Tuning an antibody against a Mobiluncus Fic family protein

The target is a Fic family protein from Mobiluncus, possibly a single domain of it: MLLIRLGGHDPSPPQVTTQVERLLEKLKAGQELSAKELIDSLRLASCAYFRKAYMVPALESGLIGMTIPDKPQS

The starting antibody Fv, numbered sequentially along each chain: VH: EVQLLESGGGLVQPGGSLRLSCAASGFTVDDYRMAWVRQAPGKGLEWVSRILAGIDLTHYADSVKGRFTISRDNSKNTLYLQMNSLRAEDTAVYYCAGGRYIPTPGPEPDNYGYEVHWGQGTLVTVSS VL: DIQMTQSPSSLSASVGDRVTITCRASQSVYTFLAWYQQKPGKAPKLLIYKASSLQTGVPSRFSGSGSGTEFSLTISGLQPDDFATYYCQQLYRAPYTFGQGTKVEIK

Modelled complex:
């Protein structure tokens, strides 16, 4: 299961969208949340929309990262 | 009964520094995206900076980047703007503003940082 | 940065008139647009959010429309309280820029 967290370095992107900012506001420092947890918290009906408007832009900007737990099988 | 009250404005020489404060009551500043917006005398509104709700991630207008710093102190429920290397073109009334998350219909979540609450402003004059 | 251009810069109108103010974005801001009213010596007041949604307590004679790059604020049946300066602001991408303003004056 992939988890999403705030990025590990200072972000420098010149153009941050309000959707990306809202995603960051759901991720507190040190938190790791699943895509489903974030979709539910953001009250989105579409996983595809979450990926396109929130997750991909935030990843490309270096503002979030994805992690796999140290032991991938739980 | 949300109130925002700016203070710390005044007359300062070019190259000087000021720290503006925005004391909040009726809500917790850390729960909301907070912004500074300024207005030069007789001119329009200019967005200056914002800080995200619950995390210390900031963004600045190019005109102030590297000179101004937005921050908050949650123990005092107060937003700050540290202004360094002040210039004549920084002369303005500085407003503290914050959005309350407002439910909206459709696929988008609540509130996109619209500035619902505003202080009455504090005047900064940068002049020799 | 996204530039926001309002037109007209000013207009004169009479009580009862219908006035329309436009706001153009240099690139799509979708519906992430707000309209504010400001009177001299006062802080701005939010009128419209999400391009067309009326803020609580704002009279229904105010309406907003548009998406993408073209937006309008319409006042149907102008009242004495409506003589003010109006600003649009895009809230899609930081920096969250304002239009230059439109002053509505009594004829």
């Amino acid at each position: 299961m992939l988890l999403i967290r705030l990025g590990g370095h200072d972000p420098s992107p010149p153009q941050v969208t309000t959707q990306v900012e809202r995603l960051l506001e759901k991720l507190k420092a040190g938190q790791e949340l699943s895509a489903k947890e974030l979709i539910d918290s953001l009250r989105l009906a579409s996983c595809a929309y979450f990926r396109k408007a929130y997750m991909v832009p935030a990843l490309e900007s270096g503002l979030i990262g994805m992690t796999i737990p140290d032991k991938p099988q739980s | 009964e949300v109130q925002l009250l700016e203070s710390g404005g005044g007359l300062v020489q070019p190259g000087g520094s000021l720290r503006l404060s925005c004391a909040a009551s009726g809500f917790t500043v850390d729960d909301y995206r907070m912004a500074w917006v300024r207005q030069a005398p007789g001119k329009g509104l200019e967005w200056v900076s914002r800080i995200l709700a619950g995390i210390d991630l900031t963004h600045y207008a190019d005109s102030v980047k590297g000179r101004f710093t937005i921050s908050r102190d949650n123990s005092k429920n107060t937003l700050y703007l540290q202004m360094n290397s002040l210039r004549a073109e920084d002369t303005a009334v500085y407003y503290c503003a914050g959005g309350r998350y407002i439910p909206t219909p459709g696929p988008e979540p609540d509130n996109y940082g619209y500035e619902v609450h505003w202080g009455q402003g504090t005047l900064v004059t940068v002049s020799s | 940065d996204i530039q926001m251009t309002q037109s007209p810069s000013s207009l004169s109108a009479s009580v009862g008139d219908r006035v329309t103010i436009t706001c153009r974005a240099s690139q799509s801001v979708y519906t992430f647009l707000a309209w504010y009213q400001q009177k001299p010596g006062k802080a701005p007041k939010l009128l419209i959010y999400k391009a067309s949604s009326l803020q609580t307590g704002v009279p229904s004679r105010f309406s907003g429309s548009g998406s993408g790059t073209e937006f309008s604020l319409t006042i149907s049946g102008l009242q004495p309280d409506d003589f003010a300066t109006y600003y649009c602001q895009q809230l899609y991408r930081a920096p969250y820029t304002f239009g230059q303003g439109t002053k509505v004056e009594i004829k």

Every structure and binding effect here is computed, not measured.

Heavy-chain Asp110 in CDR-H3 grazes target Arg22, while light-chain Tyr92 in CDR-L3 rests on target Thr17 and pairs backbones with Thr18. Say we engineer in Asp110→Ser and Tyr92→Phe: gain, loss, or no real change? A large predicted loss, with no reliable pose. The missing charge or the missing tyrosine hydroxyl could be responsible.

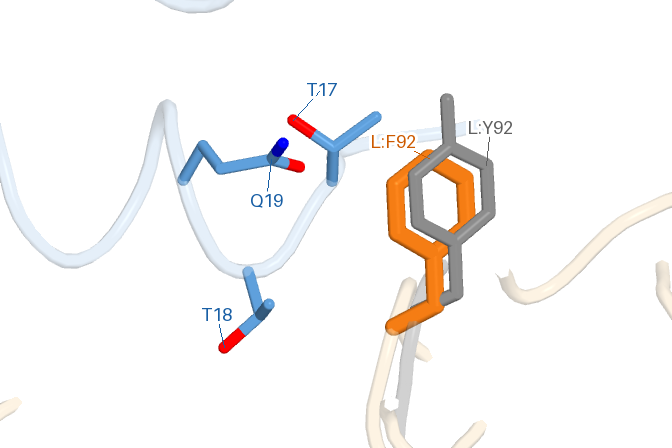
Light-chain Tyr92→Phe overlaid on the earlier pose near target Thr17, Thr18 and Gln19, with old side chains gray, new ones orange and target residues blue. Dashes in these pictures mark polar contacts in a single prediction; some don't hold up in repeat predictions, and the text doesn't count them.

Next to Tyr92, light-chain Arg93 leans on target Gln15. Would you rate Tyr92→Thr with Arg93→Phe as positive, negative or null for predicted affinity? Negative, most likely. Phe93 spreads over target Gln15, Val16 and Thr17, but Thr92 keeps only the backbone bond. The pose shifts and light-chain Ala94 loses its backbone bond to target Val16, perhaps because the tyrosine ring helped seat this loop.

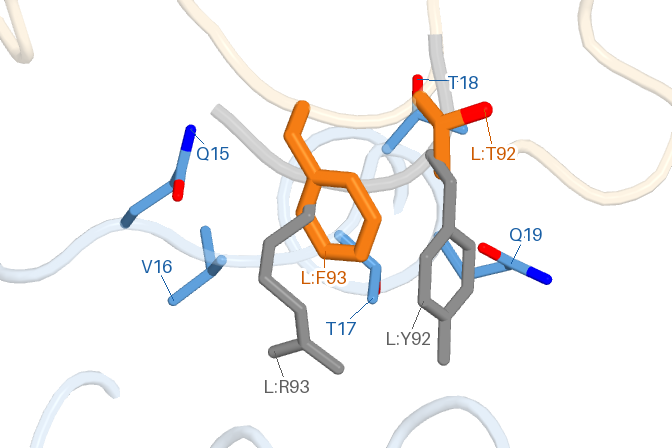
Light-chain Tyr92→Thr and Arg93→Phe beside target Gln15 through Gln19.

Heavy-chain Leu57 in CDR-H2 brushes target Leu24, and heavy-chain Tyr112 in CDR-H3 has no lasting target contact. Are Leu57→Thr and Tyr112→Glu a good idea for binding? A bad idea: predicted binding drops sharply, and no dependable pose emerges. Such sparse contacts do not explain it, though either residue may support its loop.

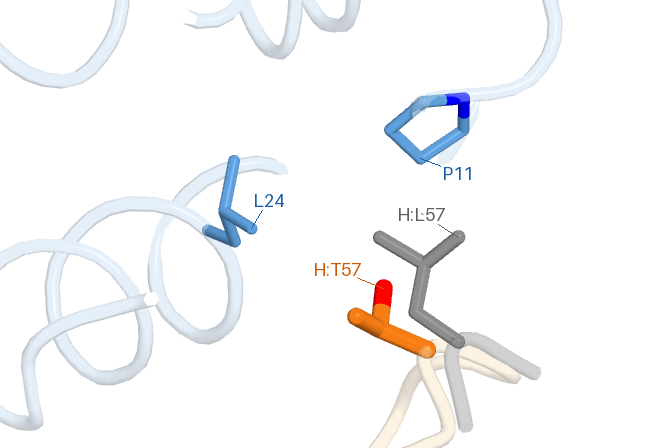
Heavy-chain Leu57→Thr overlaid on the earlier pose near target Pro11 and Leu24.

Heavy-chain Ile55 in CDR-H2 sits against target Leu24. Is Ile55→Val bad news? No, good news: predicted binding rises, and this variant becomes the current lead. Valine only skims target Leu24 and Glu25, but CDR-H3 gains contacts, with heavy-chain Pro103 meeting target Ser41 and Leu42, and Pro109 forming a backbone bond to target Ala45. A few contacts at target Glu21 and Val16 go. The smaller side chain may let the antibody settle differently.

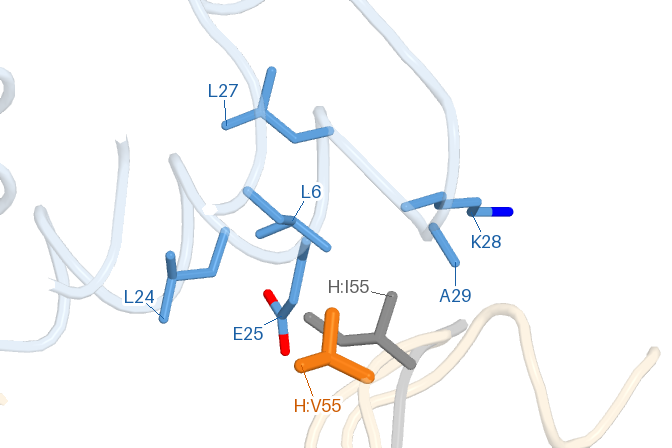
Heavy-chain Ile55→Val among target Leu6, Leu24, Glu25 and Lys28.

Heavy-chain Ala53 nestles against target Glu25 and hydrogen-bonds to it through its backbone, and light-chain Leu91 makes a backbone bond to target Thr18. How should Ala53→Tyr with Leu91→Asn rank against the current lead? Far below it, by prediction. Asn91 keeps its bond, while Tyr53 still touches Glu25 but loses the hydrogen bond. A ring may be too bulky here, although the asparagine could share the blame.

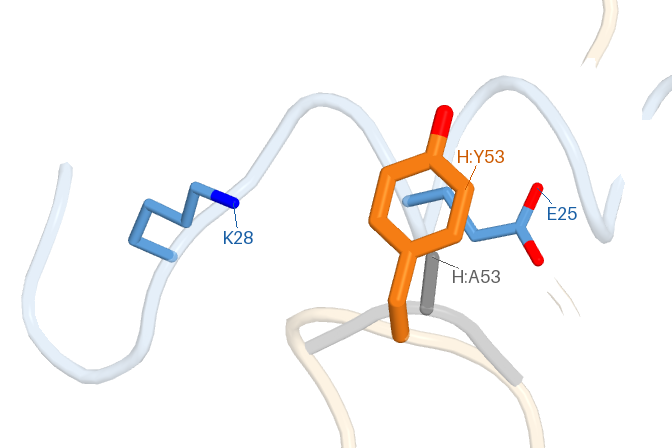
Heavy-chain Ala53→Tyr near target Glu25 and Lys28.

In the current lead, heavy-chain Asp110 forms a salt bridge with target Arg22, hydrogen-bonds to Tyr49 and Tyr54, and touches Leu44. Light-chain Phe32 in CDR-L1 covers target Thr18 and Gln19. What do Asp110→Ile and Phe32→Ile bring? A large predicted loss. Ile110 holds no lasting contact, and Ile32 reaches only Thr18. The likelier cause is the lost carboxylate, since a hydrocarbon can neither pair with arginine nor accept hydrogen bonds from tyrosines.

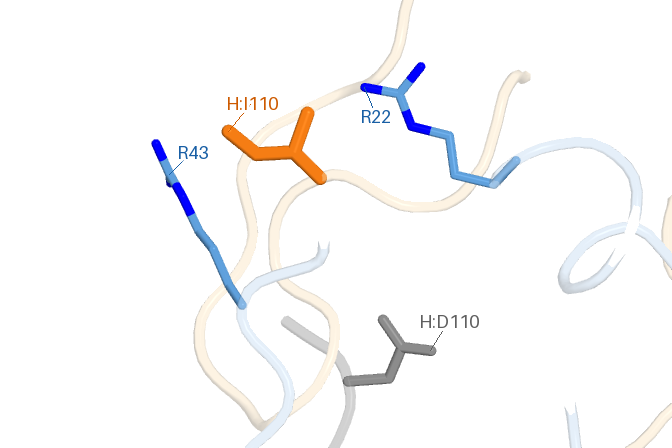
Heavy-chain Asp110→Ile near target Arg22 and Arg43, with the old binder overlaid on the new pose.

Heavy-chain Arg50 in CDR-H2 forms a salt bridge with target Glu21, and heavy-chain Tyr101 in CDR-H3 lies against target Arg22. Is Arg50→Asn with Tyr101→Glu positive, negative or null? Strongly negative, the prediction says. Glu101 gains a salt bridge to Arg22, but Asn50 hardly reaches Glu21, and the CDR-H3 contacts gained with Val55 disappear. The new charge pair probably cannot make up for the broken one.

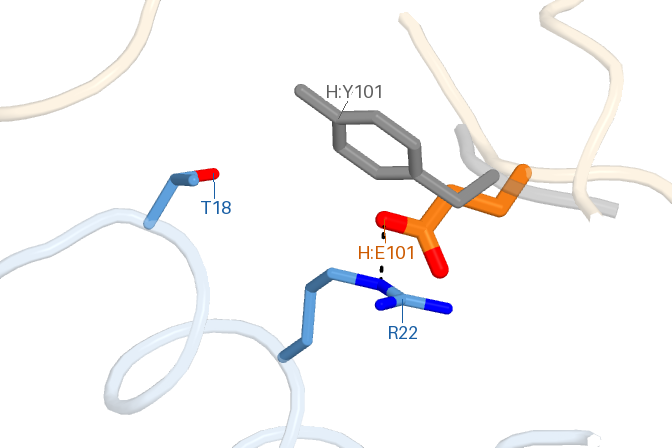
Heavy-chain Tyr101→Glu beside target Thr18 and Arg22.

Heavy-chain Tyr112 now just touches target Arg22. Is Tyr112→Arg, on its own, a good idea? A bad one: predicted binding plunges and no convincing pose is found. Placing a positive charge beside the target's arginine may cause repulsion, or the loop may need the ring to hold its shape.

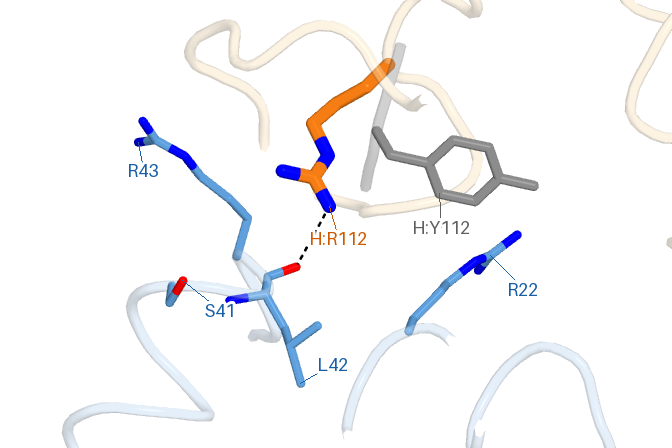
Heavy-chain Tyr112→Arg near target Arg22, Ser41, Leu42 and Arg43.

In CDR-L3, light-chain Arg93 contacts target Gln15, and light-chain Tyr96 hydrogen-bonds to target Glu21. Do Arg93→Tyr and Tyr96→Lys spell trouble? No, predicted binding improves, and both mutations join Val55 in the current lead. Tyr93 spans target Gln15 and Thr17, and Lys96 turns the hydrogen bond into a salt bridge. Heavy-chain Arg33, Arg50 and Leu57 also pack closer to the target helix, though Pro103 lets go of target Ser41 and Leu42. Broader coverage and better charge matching may both help, but this step cannot separate them.

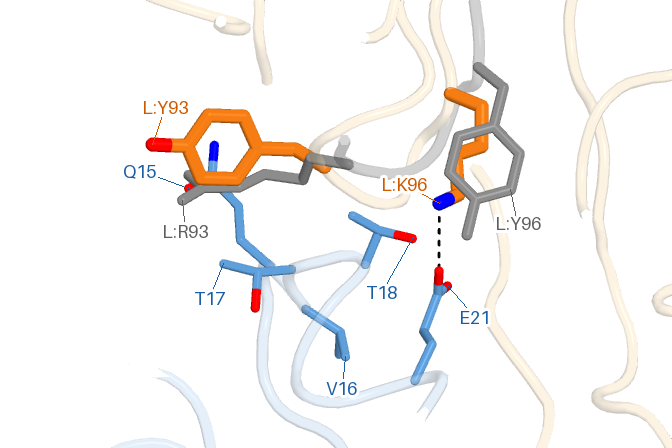
Light-chain Arg93→Tyr and Tyr96→Lys beside target Gln15, Thr17 and Glu21.

Heavy-chain Ala53 still packs and bonds with target Glu25, while light-chain Leu91 only grazes target Thr18. Where does Ala53→His with Leu91→Phe rank? Far below the current lead in predicted binding. Both new residues keep the old contacts, and heavy-chain His59 slips off target Gln15, which hardly explains so large a drop. Crowding from either ring is possible.

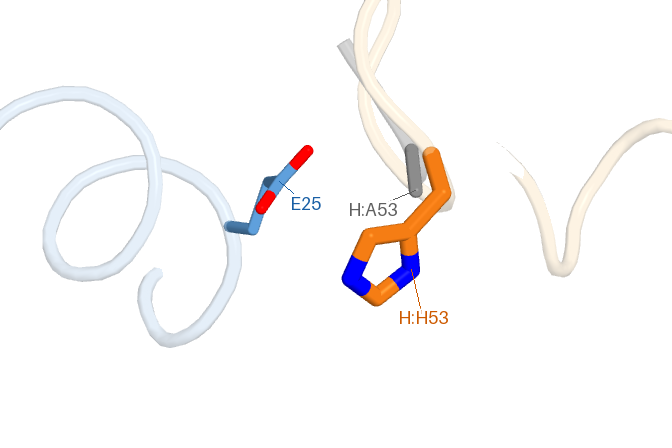
Heavy-chain Ala53→His beside target Glu25.

Heavy-chain Val55 lightly touches target Leu6, Leu24, Glu25 and Leu27, and heavy-chain Leu57 rests on target Leu24. Say we introduce Val55→Ile and Leu57→Ile: does binding move? No real change is predicted, so the current lead stays. Ile55 meets target Leu6 and Lys28, and Ile57 keeps the Leu24 contact. This patch seems to tolerate similar branched side chains, so valine's earlier advantage may depend on its neighbours.

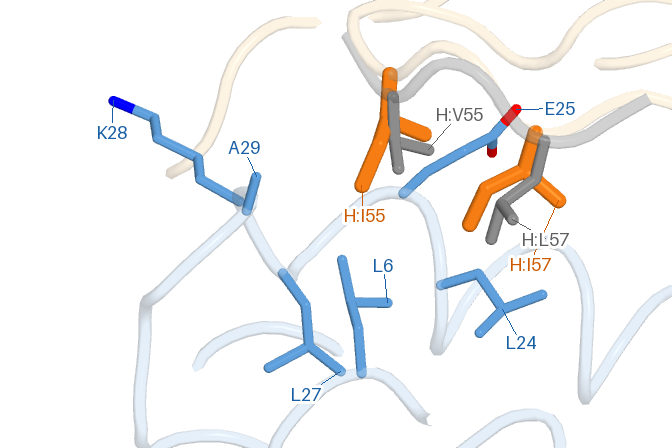
Heavy-chain Val55→Ile and Leu57→Ile near target Leu6, Leu24 and Lys28.

Light-chain Tyr92 now covers target Thr17, Thr18 and Gln19, with a backbone bond to Thr18 and a hydrogen bond to Gln19. Light-chain Leu91 merely brushes Thr18. How would you rate Leu91→Phe with Tyr92→Leu? Strongly negative for predicted affinity. Phe91 gains packing and a backbone bond at Thr18, but Leu92 keeps only Thr17 and the backbone pairing, and several heavy-chain contacts rearrange. Leucine probably cannot replace a broad ring with a polar tip, though Phe91 has now appeared in two losing pairs.

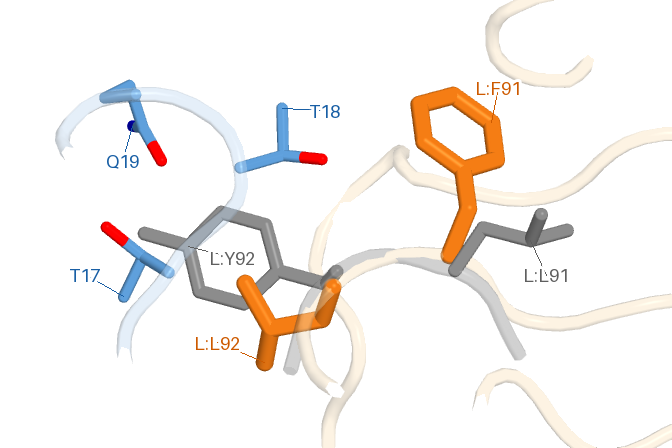
Light-chain Leu91→Phe and Tyr92→Leu beside target Thr17, Thr18 and Gln19.

Heavy-chain Leu52 in CDR-H2 lies across target Glu21, Leu24 and Glu25, and light-chain Tyr93 lies on target Gln15 and Thr17. Good idea or bad to try Leu52→Ile and Tyr93→Phe? Bad: predicted binding falls steeply, leaving no trustworthy pose. Isoleucine branches closer to the backbone and may fit the helix poorly, but the lost hydroxyl at 93 cannot be ruled out.

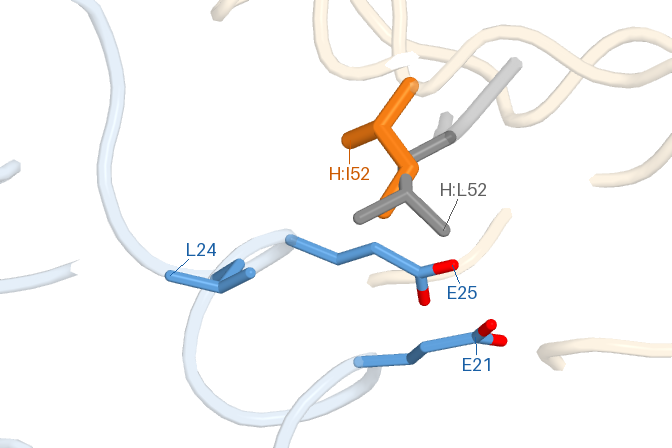
Heavy-chain Leu52→Ile near target Glu21, Leu24 and Glu25.

Heavy-chain Tyr112 has no stable target contact in the current lead, and light-chain Pro95 skims target Pro14. Are Tyr112→Leu and Pro95→Trp bad news? Yes, predicted binding suffers. Leu112 reaches target Arg22, but Trp95 finds no partner, and heavy-chain His59 loses target Pro14 and Gln15. Proline may have been shaping CDR-L3, and Tyr112 may likewise support CDR-H3.

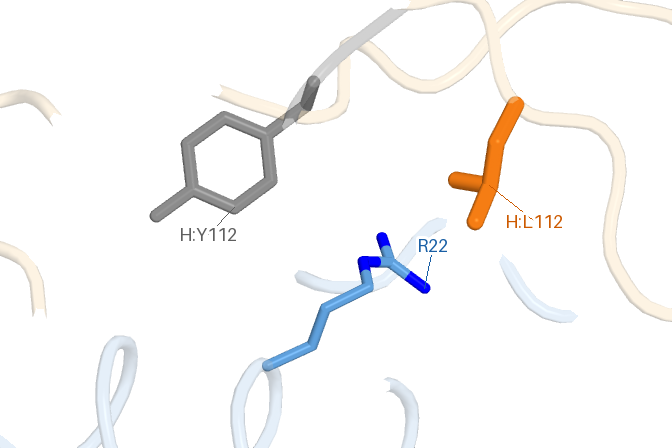
Heavy-chain Tyr112→Leu near target Arg22, with the old binder overlaid on the new pose.

Heavy-chain His59 in CDR-H2 hydrogen-bonds to the backbone of target Pro14 and leans on Gln15. How should His59→Glu alone rank? Far below the current lead, by prediction. Glu59 makes no lasting contact, and heavy-chain Arg33 and Arg50 lose packing against target Glu21. A carboxylate cannot donate a hydrogen bond to a backbone carbonyl, which is the likely problem, and it may also disturb the nearby charges.

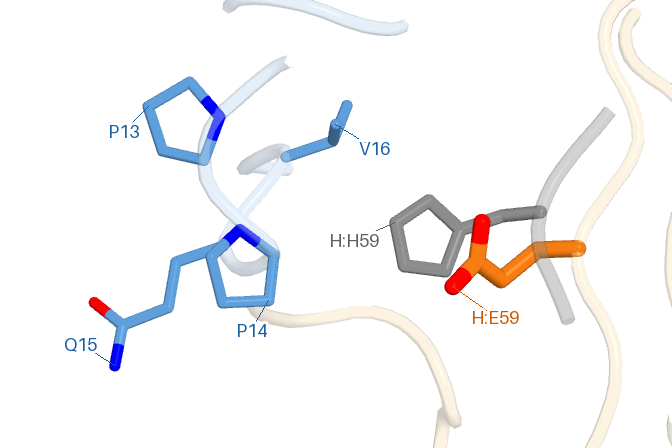
Heavy-chain His59→Glu beside target Pro13 through Val16.

Heavy-chain Tyr101 currently has no steady hold on the target, and light-chain Phe32 rests on target Thr18. Say we make Tyr101→Asp and Phe32→Asn: gain, loss, or neither? A predicted gain, and this variant becomes the current lead. Asp101 forms a salt bridge with target Arg22 and a hydrogen bond to Thr18, while Asn32 only grazes Thr18. Heavy-chain Pro103 meets target Arg43, and Tyr112 bonds to the backbone of target Leu42. The acid looks like the main contributor, though it is not tested alone. Unlike in the earlier Glu101 variant, Arg50 is still in place.

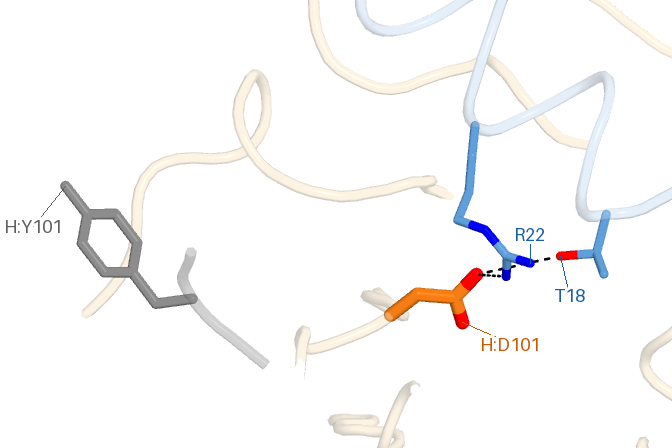
Heavy-chain Tyr101→Asp near target Thr18 and Arg22, with the old binder overlaid on the new pose.

The best design carries heavy-chain Ile55→Val and Tyr101→Asp with light-chain Phe32→Asn, Arg93→Tyr and Tyr96→Lys. It is predicted to bind far better than the start, with a confidently modelled interface: VH: EVQLLESGGGLVQPGGSLRLSCAASGFTVDDYRMAWVRQAPGKGLEWVSRILAGVDLTHYADSVKGRFTISRDNSKNTLYLQMNSLRAEDTAVYYCAGGRDIPTPGPEPDNYGYEVHWGQGTLVTVSS VL: DIQMTQSPSSLSASVGDRVTITCRASQSVYTNLAWYQQKPGKAPKLLIYKASSLQTGVPSRFSGSGSGTEFSLTISGLQPDDFATYYCQQLYYAPKTFGQGTKVEIK

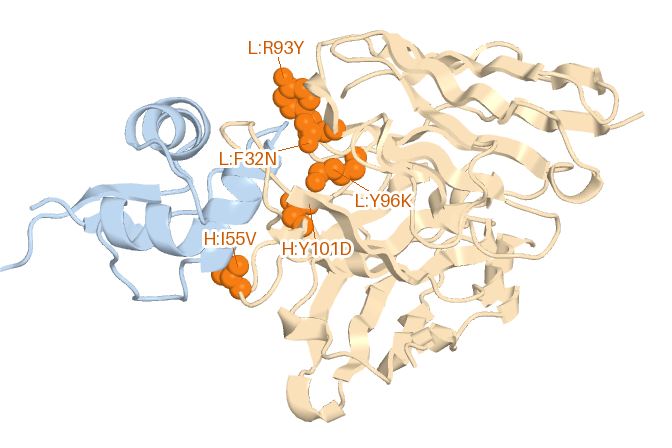
The whole final complex, with the target pale blue, the binder pale orange and side chains that differ from the start as orange spheres.

The predictions favor matching the charges on the target's helix. Target Glu21 takes positive partners in heavy-chain Arg33 and Arg50 and light-chain Lys96, with Arg33 also serving target Glu25. Target Arg22 takes acids, heavy-chain Asp101 and Asp110, and the latter also hydrogen-bonds to target Tyr49 and Tyr54. Around target Leu24 and Glu25, the models favor heavy-chain Leu52, a small Ala53, and branched hydrophobic side chains at 55 and 57.

Along target Pro14 to Gln19, they favor light-chain tyrosines at 92 and 93, backbone pairing through light-chain residues 92 and 94, and a hydrogen-bond donor such as histidine at heavy-chain 59.

The clearest things to avoid, each predicted from a single mutation, are glutamate at heavy-chain 59 and arginine at heavy-chain 112. Paired mutations also argue against removing the charges at heavy-chain 50 or 110, putting rings at heavy-chain 53, or replacing light-chain Leu91, Tyr92 or Pro95. Heavy-chain Tyr112 is worth keeping too: every variant that replaces it fares worse in prediction, even when it seems to touch almost nothing.